# A nanobody interface with a SpoU-type methyltransferase

The target is a tRNA/rRNA methyltransferase SpoU type domain-containing protein from the bacterial candidate phyla, possibly just one domain of it. The site spans a helix end, neighbouring strands and several loops, and the binder is a nanobody (VHH). All structures and binding outcomes here are computational predictions, and none comes from an assay.

Target sequence: MHREVYLIVDRVRSLYNVGSLFRTADAFGVKKIYLCGYTGAPPRKEISKVALGAEKTVPWEKRGQTWKVVEELKAQGIYVVALENNMLDRSRRSLAGAPRQERRLKPAATIDSWHPKFPLALVVGNEVNGVSDGVLKRVDAVVEIPMLGQKESLNVSVAAGVALYVLRHGK

Starting nanobody: QVQLVESGGGLVQAGGSLRLSCAASGIDFDDYYMAWYRQDPGKQRALVARISSTGGTYYDDSVKGRFTISRDNAKNTVHLQMNSLKPEDTAVYYCNAVNIAYNLDYWGQGTQVTVSS

Predicted starting complex, target first:
């Protein structure tokens, strides 16, 4: 069974997170990584320190606007799914200041009820702001990891690891 | 109430062609990716081809260049044109409709395709 998964990295700031994403992508058999926007790309010492060679085994390319990659993969009949933590970030921003203008978002499934179909692409987003609005408007679905403790979000590379594990070994 | 009804299967000699059709009712067709899967006895269904709501297509490598998926959103139909058929293409073919945002996943009853050598 060919369960092809692509990873789209939407404006991730930390090169250490990029390195971790490469290592996780290798571990779960990601076919290709799209490093989008200002996301740093190999070669960088911070990436290789964490990726431990995965940046040399997992195919990748550097791209500009993330939403263009989303449209490109959809044109190839590939489902595009965003990993979103936005509800917690919106609650936190509402408490801290002026509310953001309401956005149209796809319904979100939780990772534990998710029934993925392959091939698909998973989008992971910025460490602070999550997946960009332009991408969220264009994805086929949104999936989230429910939080049960006091913390309201996960590090992006950890969240990607949970999602990729479920994609590969869930149900 | 959702129905996916396949047609066009049958027996054909190697090298021949068949055209499968699937008529969908009870769904908002424009919101669904449509696909054809095939299944050998005792095995899991395998994706053959998929078409997005806007016409983006995906093909399994084993059928690329020989099979063409298409959809007609006005008639709520999806088709699989199968050319240069091989005995290895013998399987039950299933129409599939997916709205991944809502975890909606529907299947037809299947149609037998048999390719004789």
């Amino acid at each position: 069974m060919h369960r092809e998964v692509y990873l789209i990295v939407d404006r991730v700031r930390s090169l250490y997170n990029v390195g971790s994403l490469f290592r996780t992508a290798d571990a779960f058999g990601v076919k290709k990584i799209y490093l989008c926007g200002y996301t740093g790309a190999p070669p960088r010492k911070e990436i290789s320190k964490v990726a431990l060679g995965a940046e040399k085994t997992v195919p990748w390319e550097k791209r500009g606007q993330t939403w263009k990659v989303v449209e490109e993969l959809k044109a190839q009949g590939i489902y595009v799914v965003a990993l979103e933590n936005n509800m917690l970030d919106r609650s936190r921003r509402s408490l801290a200041g002026a509310p953001r203008q309401e956005r149209r978002l796809k319904p979100a499934a939780t990772i534990d009820s998710w029934h993925p179909k392959f091939p698909l692409a998973l989008v992971v987003g910025n460490e602070v702001n999550g997946v960009s609005d332009g991408v969220l408007k264009r994805v086929d679905a949104v999936v989230e990891i429910p939080m049960l403790g006091q913390k309201e979000s996960l590090n992006v590379s950890v969240a990607a690891g949970v999602a990729l594990y479920v994609l590969r070994h869930g149900k | 109430q959702v129905q996916l009804v396949e047609s066009g299967g049958g027996l054909v000699q190697a090298g021949g062609s068949l055209r499968l059709s699937c008529a969908a009712s009870g769904i908002d067709f424009d919101d669904y990716y449509m696909a054809w899967y095939r299944q050998d006895p005792g095995k899991q269904r395998a994706l053959v081809a998929r078409i997005s709501s806007t016409g983006g297509t995906y093909y399994d490598d084993s059928v690329k260049g020989r099979f063409t998926i298409s959809r007609d959103n006005a008639k709520n139909t999806v088709h699989l044109q199968m050319n240069s058929l091989k005995p290895e293409d013998t399987a039950v073919y299933y129409c599939n409709a997916v709205n991944i945002a809502y975890n909606l996943d529907y299947w037809g009853q299947g149609t037998q395709v048999t390719v004789s050598s």

Numbering runs sequentially along each chain and follows no antibody scheme. Every substitution is in the binder, and each mutant is built on and compared with the baseline, the best design so far.

## The CDR2 and CDR3 loops

Once Arg50Tyr + Tyr58His is in the sequence, predicted affinity is far lower. In the baseline's CDR2, Arg50 hydrogen-bonds to the backbone of target Gly77, Phe118 and Pro119 and rests against target Tyr79, while Tyr58 covers Gly77 and Pro119. The mutant has no reliable pose, and either substitution could be responsible.

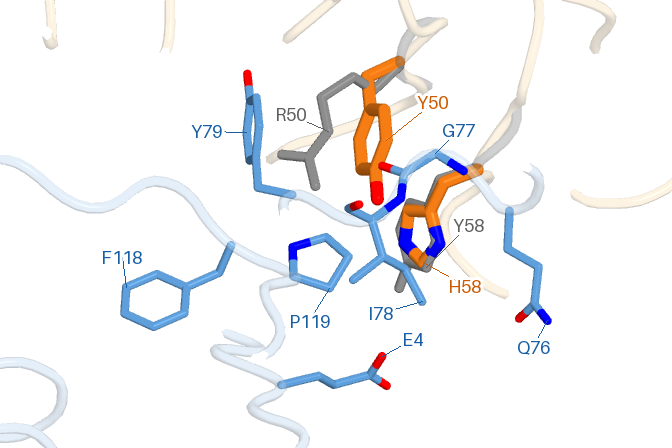
Arg50Tyr + Tyr58His overlaid on the baseline pose near target Gly77, Tyr79 and Pro119, with old side chains gray, new ones orange and target residues blue. Each close-up shows one of several predicted models, with close polar atoms joined by dashes; a bond that most other predictions lack is treated as absent in the text.

The binder bearing Tyr102His + Asp105Asn is predicted to engage the target much less tightly than the baseline. In CDR3, Tyr102 lies against target Pro107, and Asp105 forms a salt bridge with target Lys117. No dependable pose emerges. Neutralizing the aspartate is a plausible cause, but the pair does not isolate it.

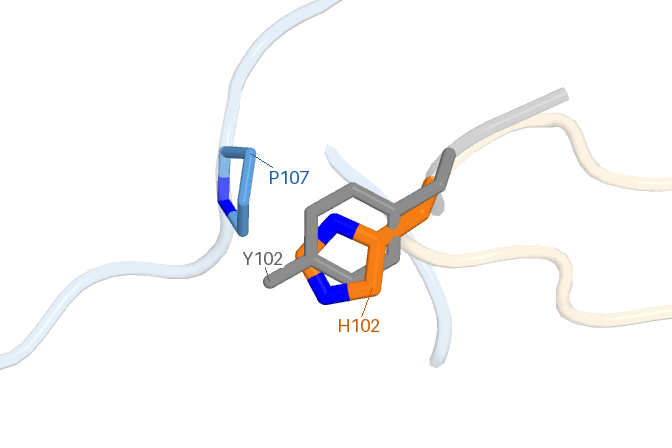
Tyr102His overlaid on the baseline pose beside target Pro107.

After Gly56Phe + Val98Phe, the binder shows a large loss in modelled affinity, and its placement becomes uncertain. Gly56 in CDR2 only grazes target Lys74, Ala75 and Gly77, while Val98 in CDR3 sits against target Tyr79 and Lys117. A phenyl ring may be too bulky at either position.

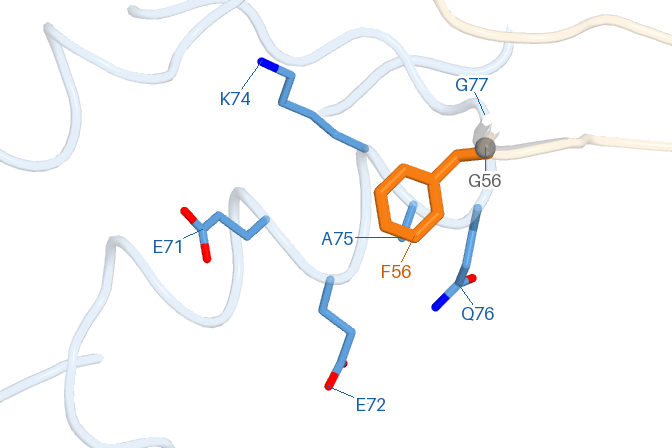
Gly56Phe overlaid on the baseline pose near target Lys74, Ala75 and Gly77.

Against the target, Thr57Ile + Tyr102Arg makes for a better predicted binder, which becomes the baseline. Ile57 in CDR2 keeps threonine's main-chain hydrogen bond with target Ala75. Arg102 gives up the contact with target Pro107 and finds no lasting partner. The contacts do not explain the gain.

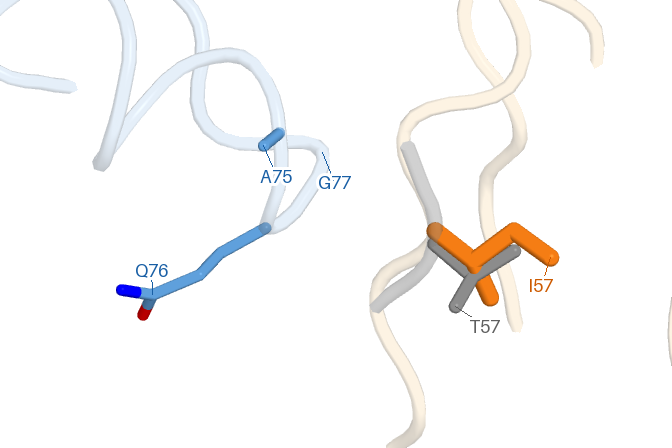
Thr57Ile beside target Ala75, Gln76 and Gly77.

## CDR2 at target Gly77 and Pro119

With Arg50Tyr alone, computed binding suffers badly, and the complex cannot be placed reliably. Arginine's guanidinium can donate hydrogen bonds to several backbone carbonyls at once, which probably suits target Gly77, Phe118 and Pro119. Tyrosine's single hydroxyl cannot reproduce that network.

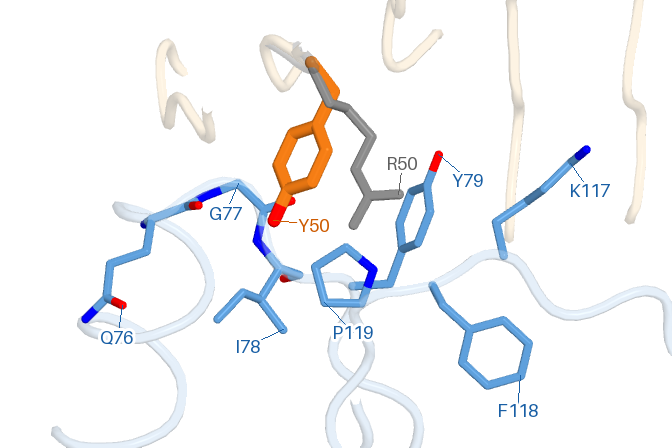
Arg50Tyr overlaid on the baseline pose near target Gly77, Phe118 and Pro119.

With Tyr58Ile in place, the binder is expected to bind far worse. The tyrosine lies against target Gly77 and Pro119, whereas the mutant settles into no clear pose. Glycine and proline offer good surfaces for a flat ring, so hydrophobicity alone may not be enough.

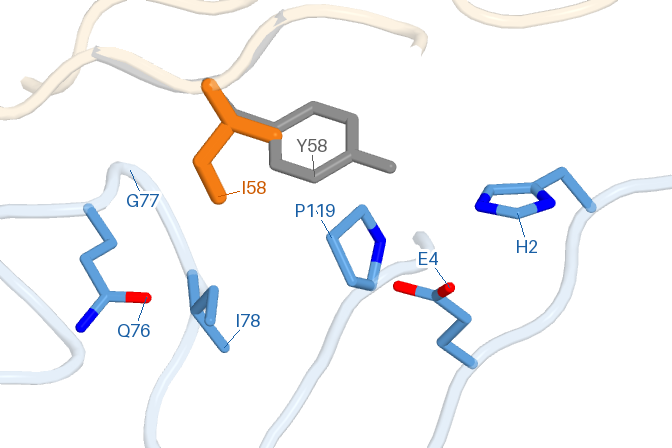
Tyr58Ile overlaid on the baseline pose near target Gly77 and Pro119.

Once Ser52Asn + Tyr58Arg is introduced, predicted affinity drops sharply. Ser52 in CDR2 only brushes target Lys74, so trading the ring at 58 for a flexible, charged chain is the likelier cause. With no trustworthy pose, a contribution from Asn52 remains possible.

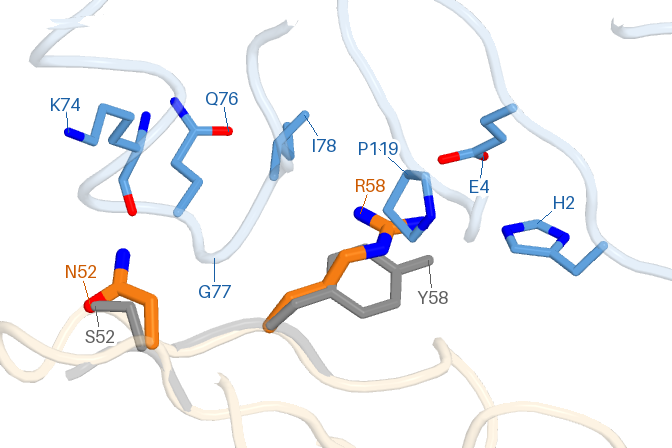
Ser52Asn + Tyr58Arg overlaid on the baseline pose near target Lys74, Gly77 and Pro119.

## The Trp114 loop and the helix end of the target

The binder bearing Asn96Asp + Ile100Ala is predicted to engage the target more tightly, and it is carried forward as the baseline. In CDR3, Asn96 has no stable partner, but Asp96 forms a salt bridge with target Lys117. Ile100 touches target Tyr79, Trp114, Asp140 and Ala141. Alanine keeps the packing on Tyr79 and Asp140 and adds a backbone hydrogen bond to Trp114, while binder Ala101 gains a main-chain hydrogen bond with Asp140. The smaller side chain may let the loop settle closer, though the new charge could equally account for the gain.

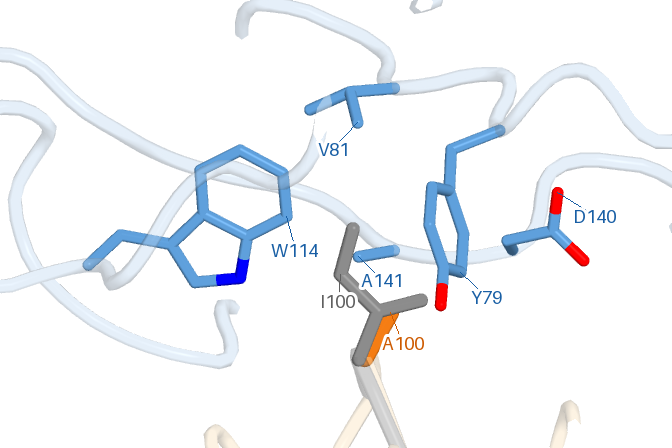
Ile100Ala among target Tyr79, Trp114, Asp140 and Ala141.

After Tyr58Leu + Asn103Ser, modelled affinity falls far below the baseline's, with no convincing pose. Besides removing the ring at 58, this mutant shortens Asn103 in CDR3, which hydrogen-bonds to the backbone of target Ser113 and His115 and leans on Trp114. Serine may not reach as far, but the loss of Tyr58 could suffice.

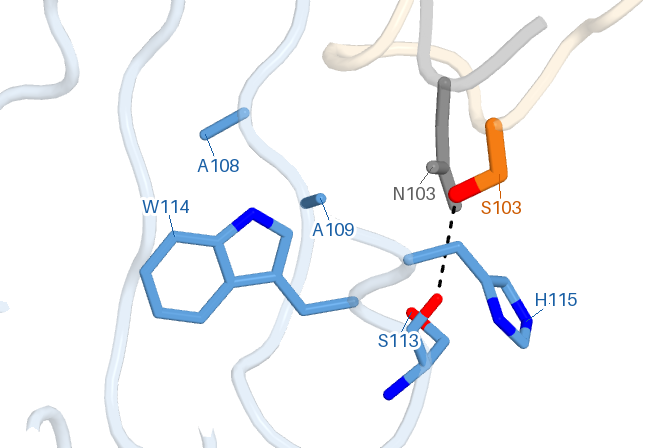
Asn103Ser beside target Ser113, Trp114 and His115.

Against the target, the reversion Ile57Thr makes for an essentially unchanged binder in the prediction, and the baseline keeps Ile57. The main-chain hydrogen bond with target Ala75 gives way to light contact with Ala75, Gln76 and Gly77. This side chain seems to matter little, which suggests that Arg102 supplied the earlier gain, although the background has since changed.

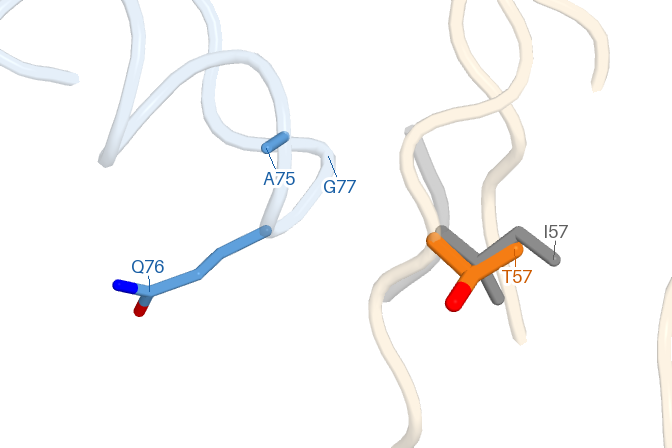
Ile57Thr beside target Ala75, Gln76 and Gly77.

## Around target Tyr79 and Asp140

With Tyr33Asp + Asn103Thr, computed binding deteriorates greatly and no pose is well defined. Tyr33 in CDR1 packs against target Tyr79 and Asp140 and hydrogen-bonds to the latter. Aspartate would remove the ring and put like charges together, while threonine removes the amide at 103. Their effects cannot be separated.

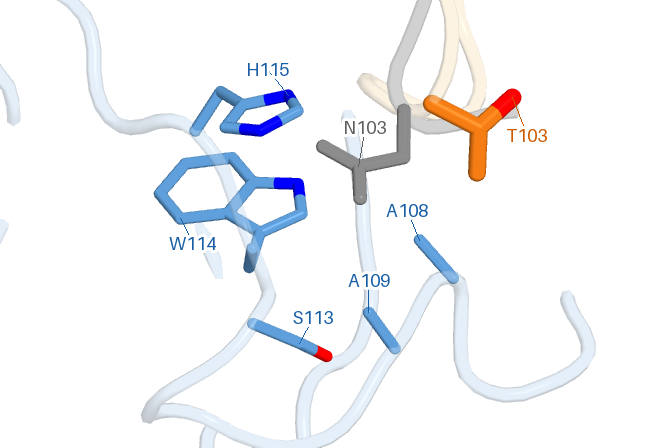
Asn103Thr overlaid on the baseline pose near target Ser113, Trp114 and His115.

With Tyr33Pro in place, the binder is expected to bind much more weakly, and its position on the target is unresolved. Proline has neither an aromatic face for target Tyr79 nor a hydroxyl for Asp140, and it may also distort the binder's backbone.

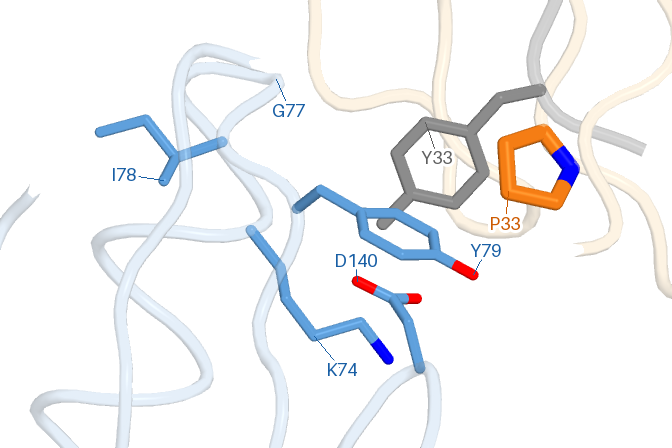
Tyr33Pro near target Tyr79 and Asp140.

Once Tyr33Trp + Asn103Tyr is in the sequence, predicted affinity is far lower. Trp33 spreads over target Gly77, Ile78, Tyr79 and Asp140 but lacks the hydrogen bond to Asp140. Tyr103 lies against target Ala109 and Trp114 without asparagine's backbone bonds. Binder Val98 also leaves Tyr79, and binder Ala100 loses its bond to Trp114. Larger rings apparently do not repay the lost polar contacts.

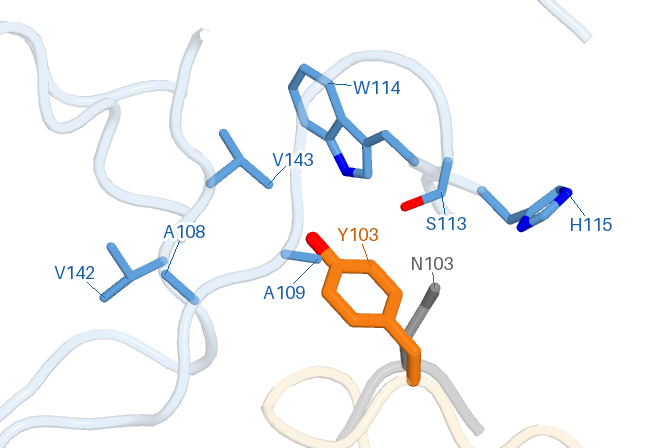
Asn103Tyr near target Ala109, Ser113, Trp114 and His115.

The binder bearing Ile57Thr + Ala100Tyr is predicted to hold the target far less tightly. Thr57 keeps the main-chain bond with target Ala75 here and is neutral alone, which points to Tyr100. The tyrosine reaches target Tyr79, Val81, Pro116 and Ala141 and hydrogen-bonds to the Lys117 backbone, but alanine's Asp140 packing and Trp114 bond disappear. Its bulk probably displaces the loop.

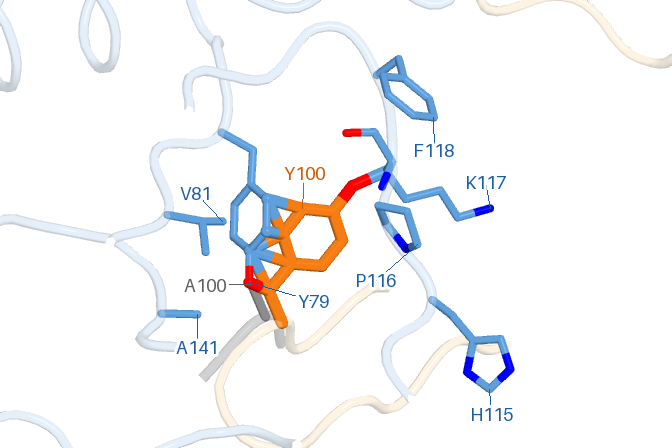
Ala100Tyr among target Tyr79, Val81, Pro116, Lys117 and Ala141.

After Arg50Ser + Ser52Lys, the binder shows a steep loss in modelled affinity and has no credible pose. Serine is probably too short to bridge the target backbone as Arg50 does. Lys52 would also bring a positive charge near target Lys74, so both may contribute.

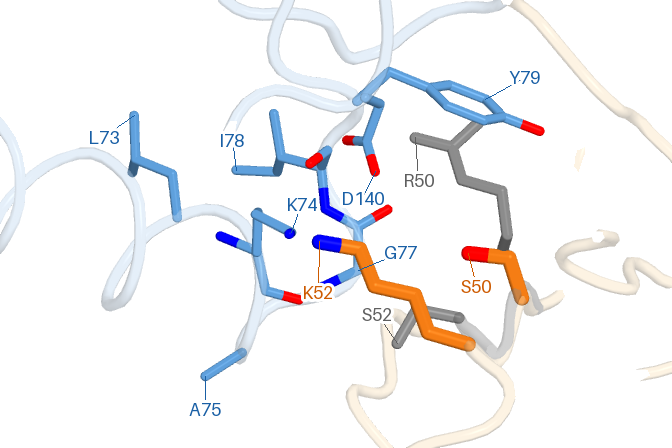
Arg50Ser + Ser52Lys overlaid on the baseline pose near target Lys74, Gly77 and Tyr79.

Against the target, Tyr33Phe + Ala100Phe makes for a much worse predicted binder, with no secure placement. Phe33 lacks the hydroxyl that suits target Asp140, and Phe100 puts a ring where alanine fits against Tyr79 and Asp140. Both explanations agree with earlier mutants, but neither is isolated.

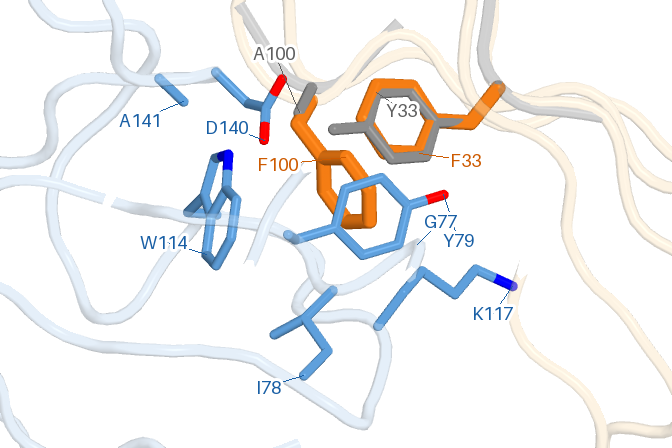
Tyr33Phe + Ala100Phe overlaid on the baseline pose near target Tyr79, Trp114 and Asp140.

## Target Pro119 and Lys117

With Tyr58Asp, computed binding suffers heavily and the pose is left undetermined. A short carboxylate cannot cover target Gly77 and Pro119 as tyrosine does, and nearby target Glu4 may repel it. The missing tyrosine ring is what all the mutants at this position share.

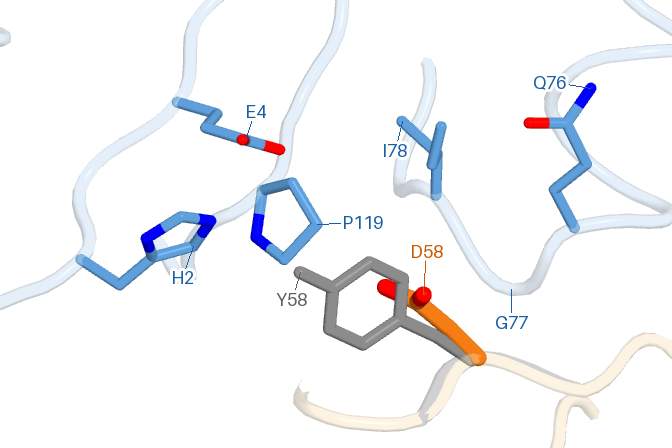
Tyr58Asp overlaid on the baseline pose near target Glu4, Gly77 and Pro119.

With Val98Ala in place, the binder is expected to bind better, and this mutant becomes the baseline. Valine touches target Tyr79 and Lys117, while alanine touches only Lys117. No new contact explains the gain, though less bulk may help CDR3 seat itself.

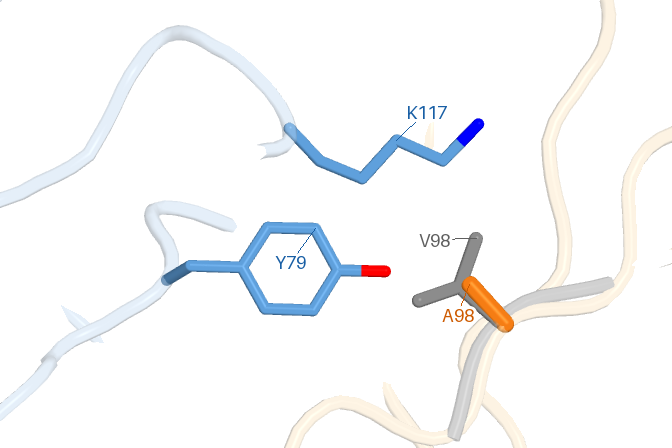
Val98Ala beside target Tyr79 and Lys117.

## The whole interface

The best design carries Thr57Ile + Asn96Asp + Val98Ala + Ile100Ala + Tyr102Arg. It is predicted to bind far better than the starting nanobody, with a confidently modelled interface.

Final nanobody: QVQLVESGGGLVQAGGSLRLSCAASGIDFDDYYMAWYRQDPGKQRALVARISSTGGIYYDDSVKGRFTISRDNAKNTVHLQMNSLKPEDTAVYYCDAANAARNLDYWGQGTQVTVSS

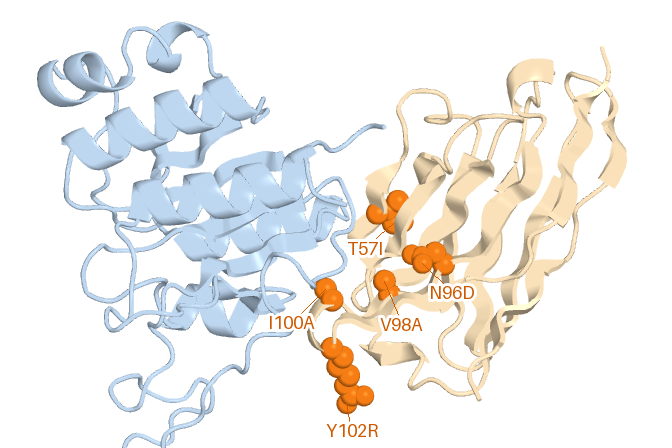
The final complex, with the target pale blue, the binder pale orange and side chains that differ from the start as orange spheres.

The predictions favor a binder that pairs with this target's exposed backbone and keeps its rings in specific places. Binder Arg50 supplies hydrogen bonds to target Gly77, Phe118 and Pro119. Binder Tyr58 covers Gly77 and Pro119, and binder Tyr33 offers a ring to Tyr79 and a hydroxyl to Asp140. Each of these binder positions suffers a large predicted loss when substituted alone.

In CDR3, the predictions favor alanine at 98 and 100, aspartates at 96 and 105 flanking target Lys117, and asparagine at 103 for the backbone of target Ser113 and His115. The evidence for 96, 103 and 105 comes only from paired substitutions. Position 57 accepts threonine or isoleucine, and 102 carries arginine without needing a steady contact.

The changes to avoid are replacing Tyr33, Arg50 or Tyr58, putting aromatic bulk at 100 and probably 98, and trading hydrogen bonds for broader packing.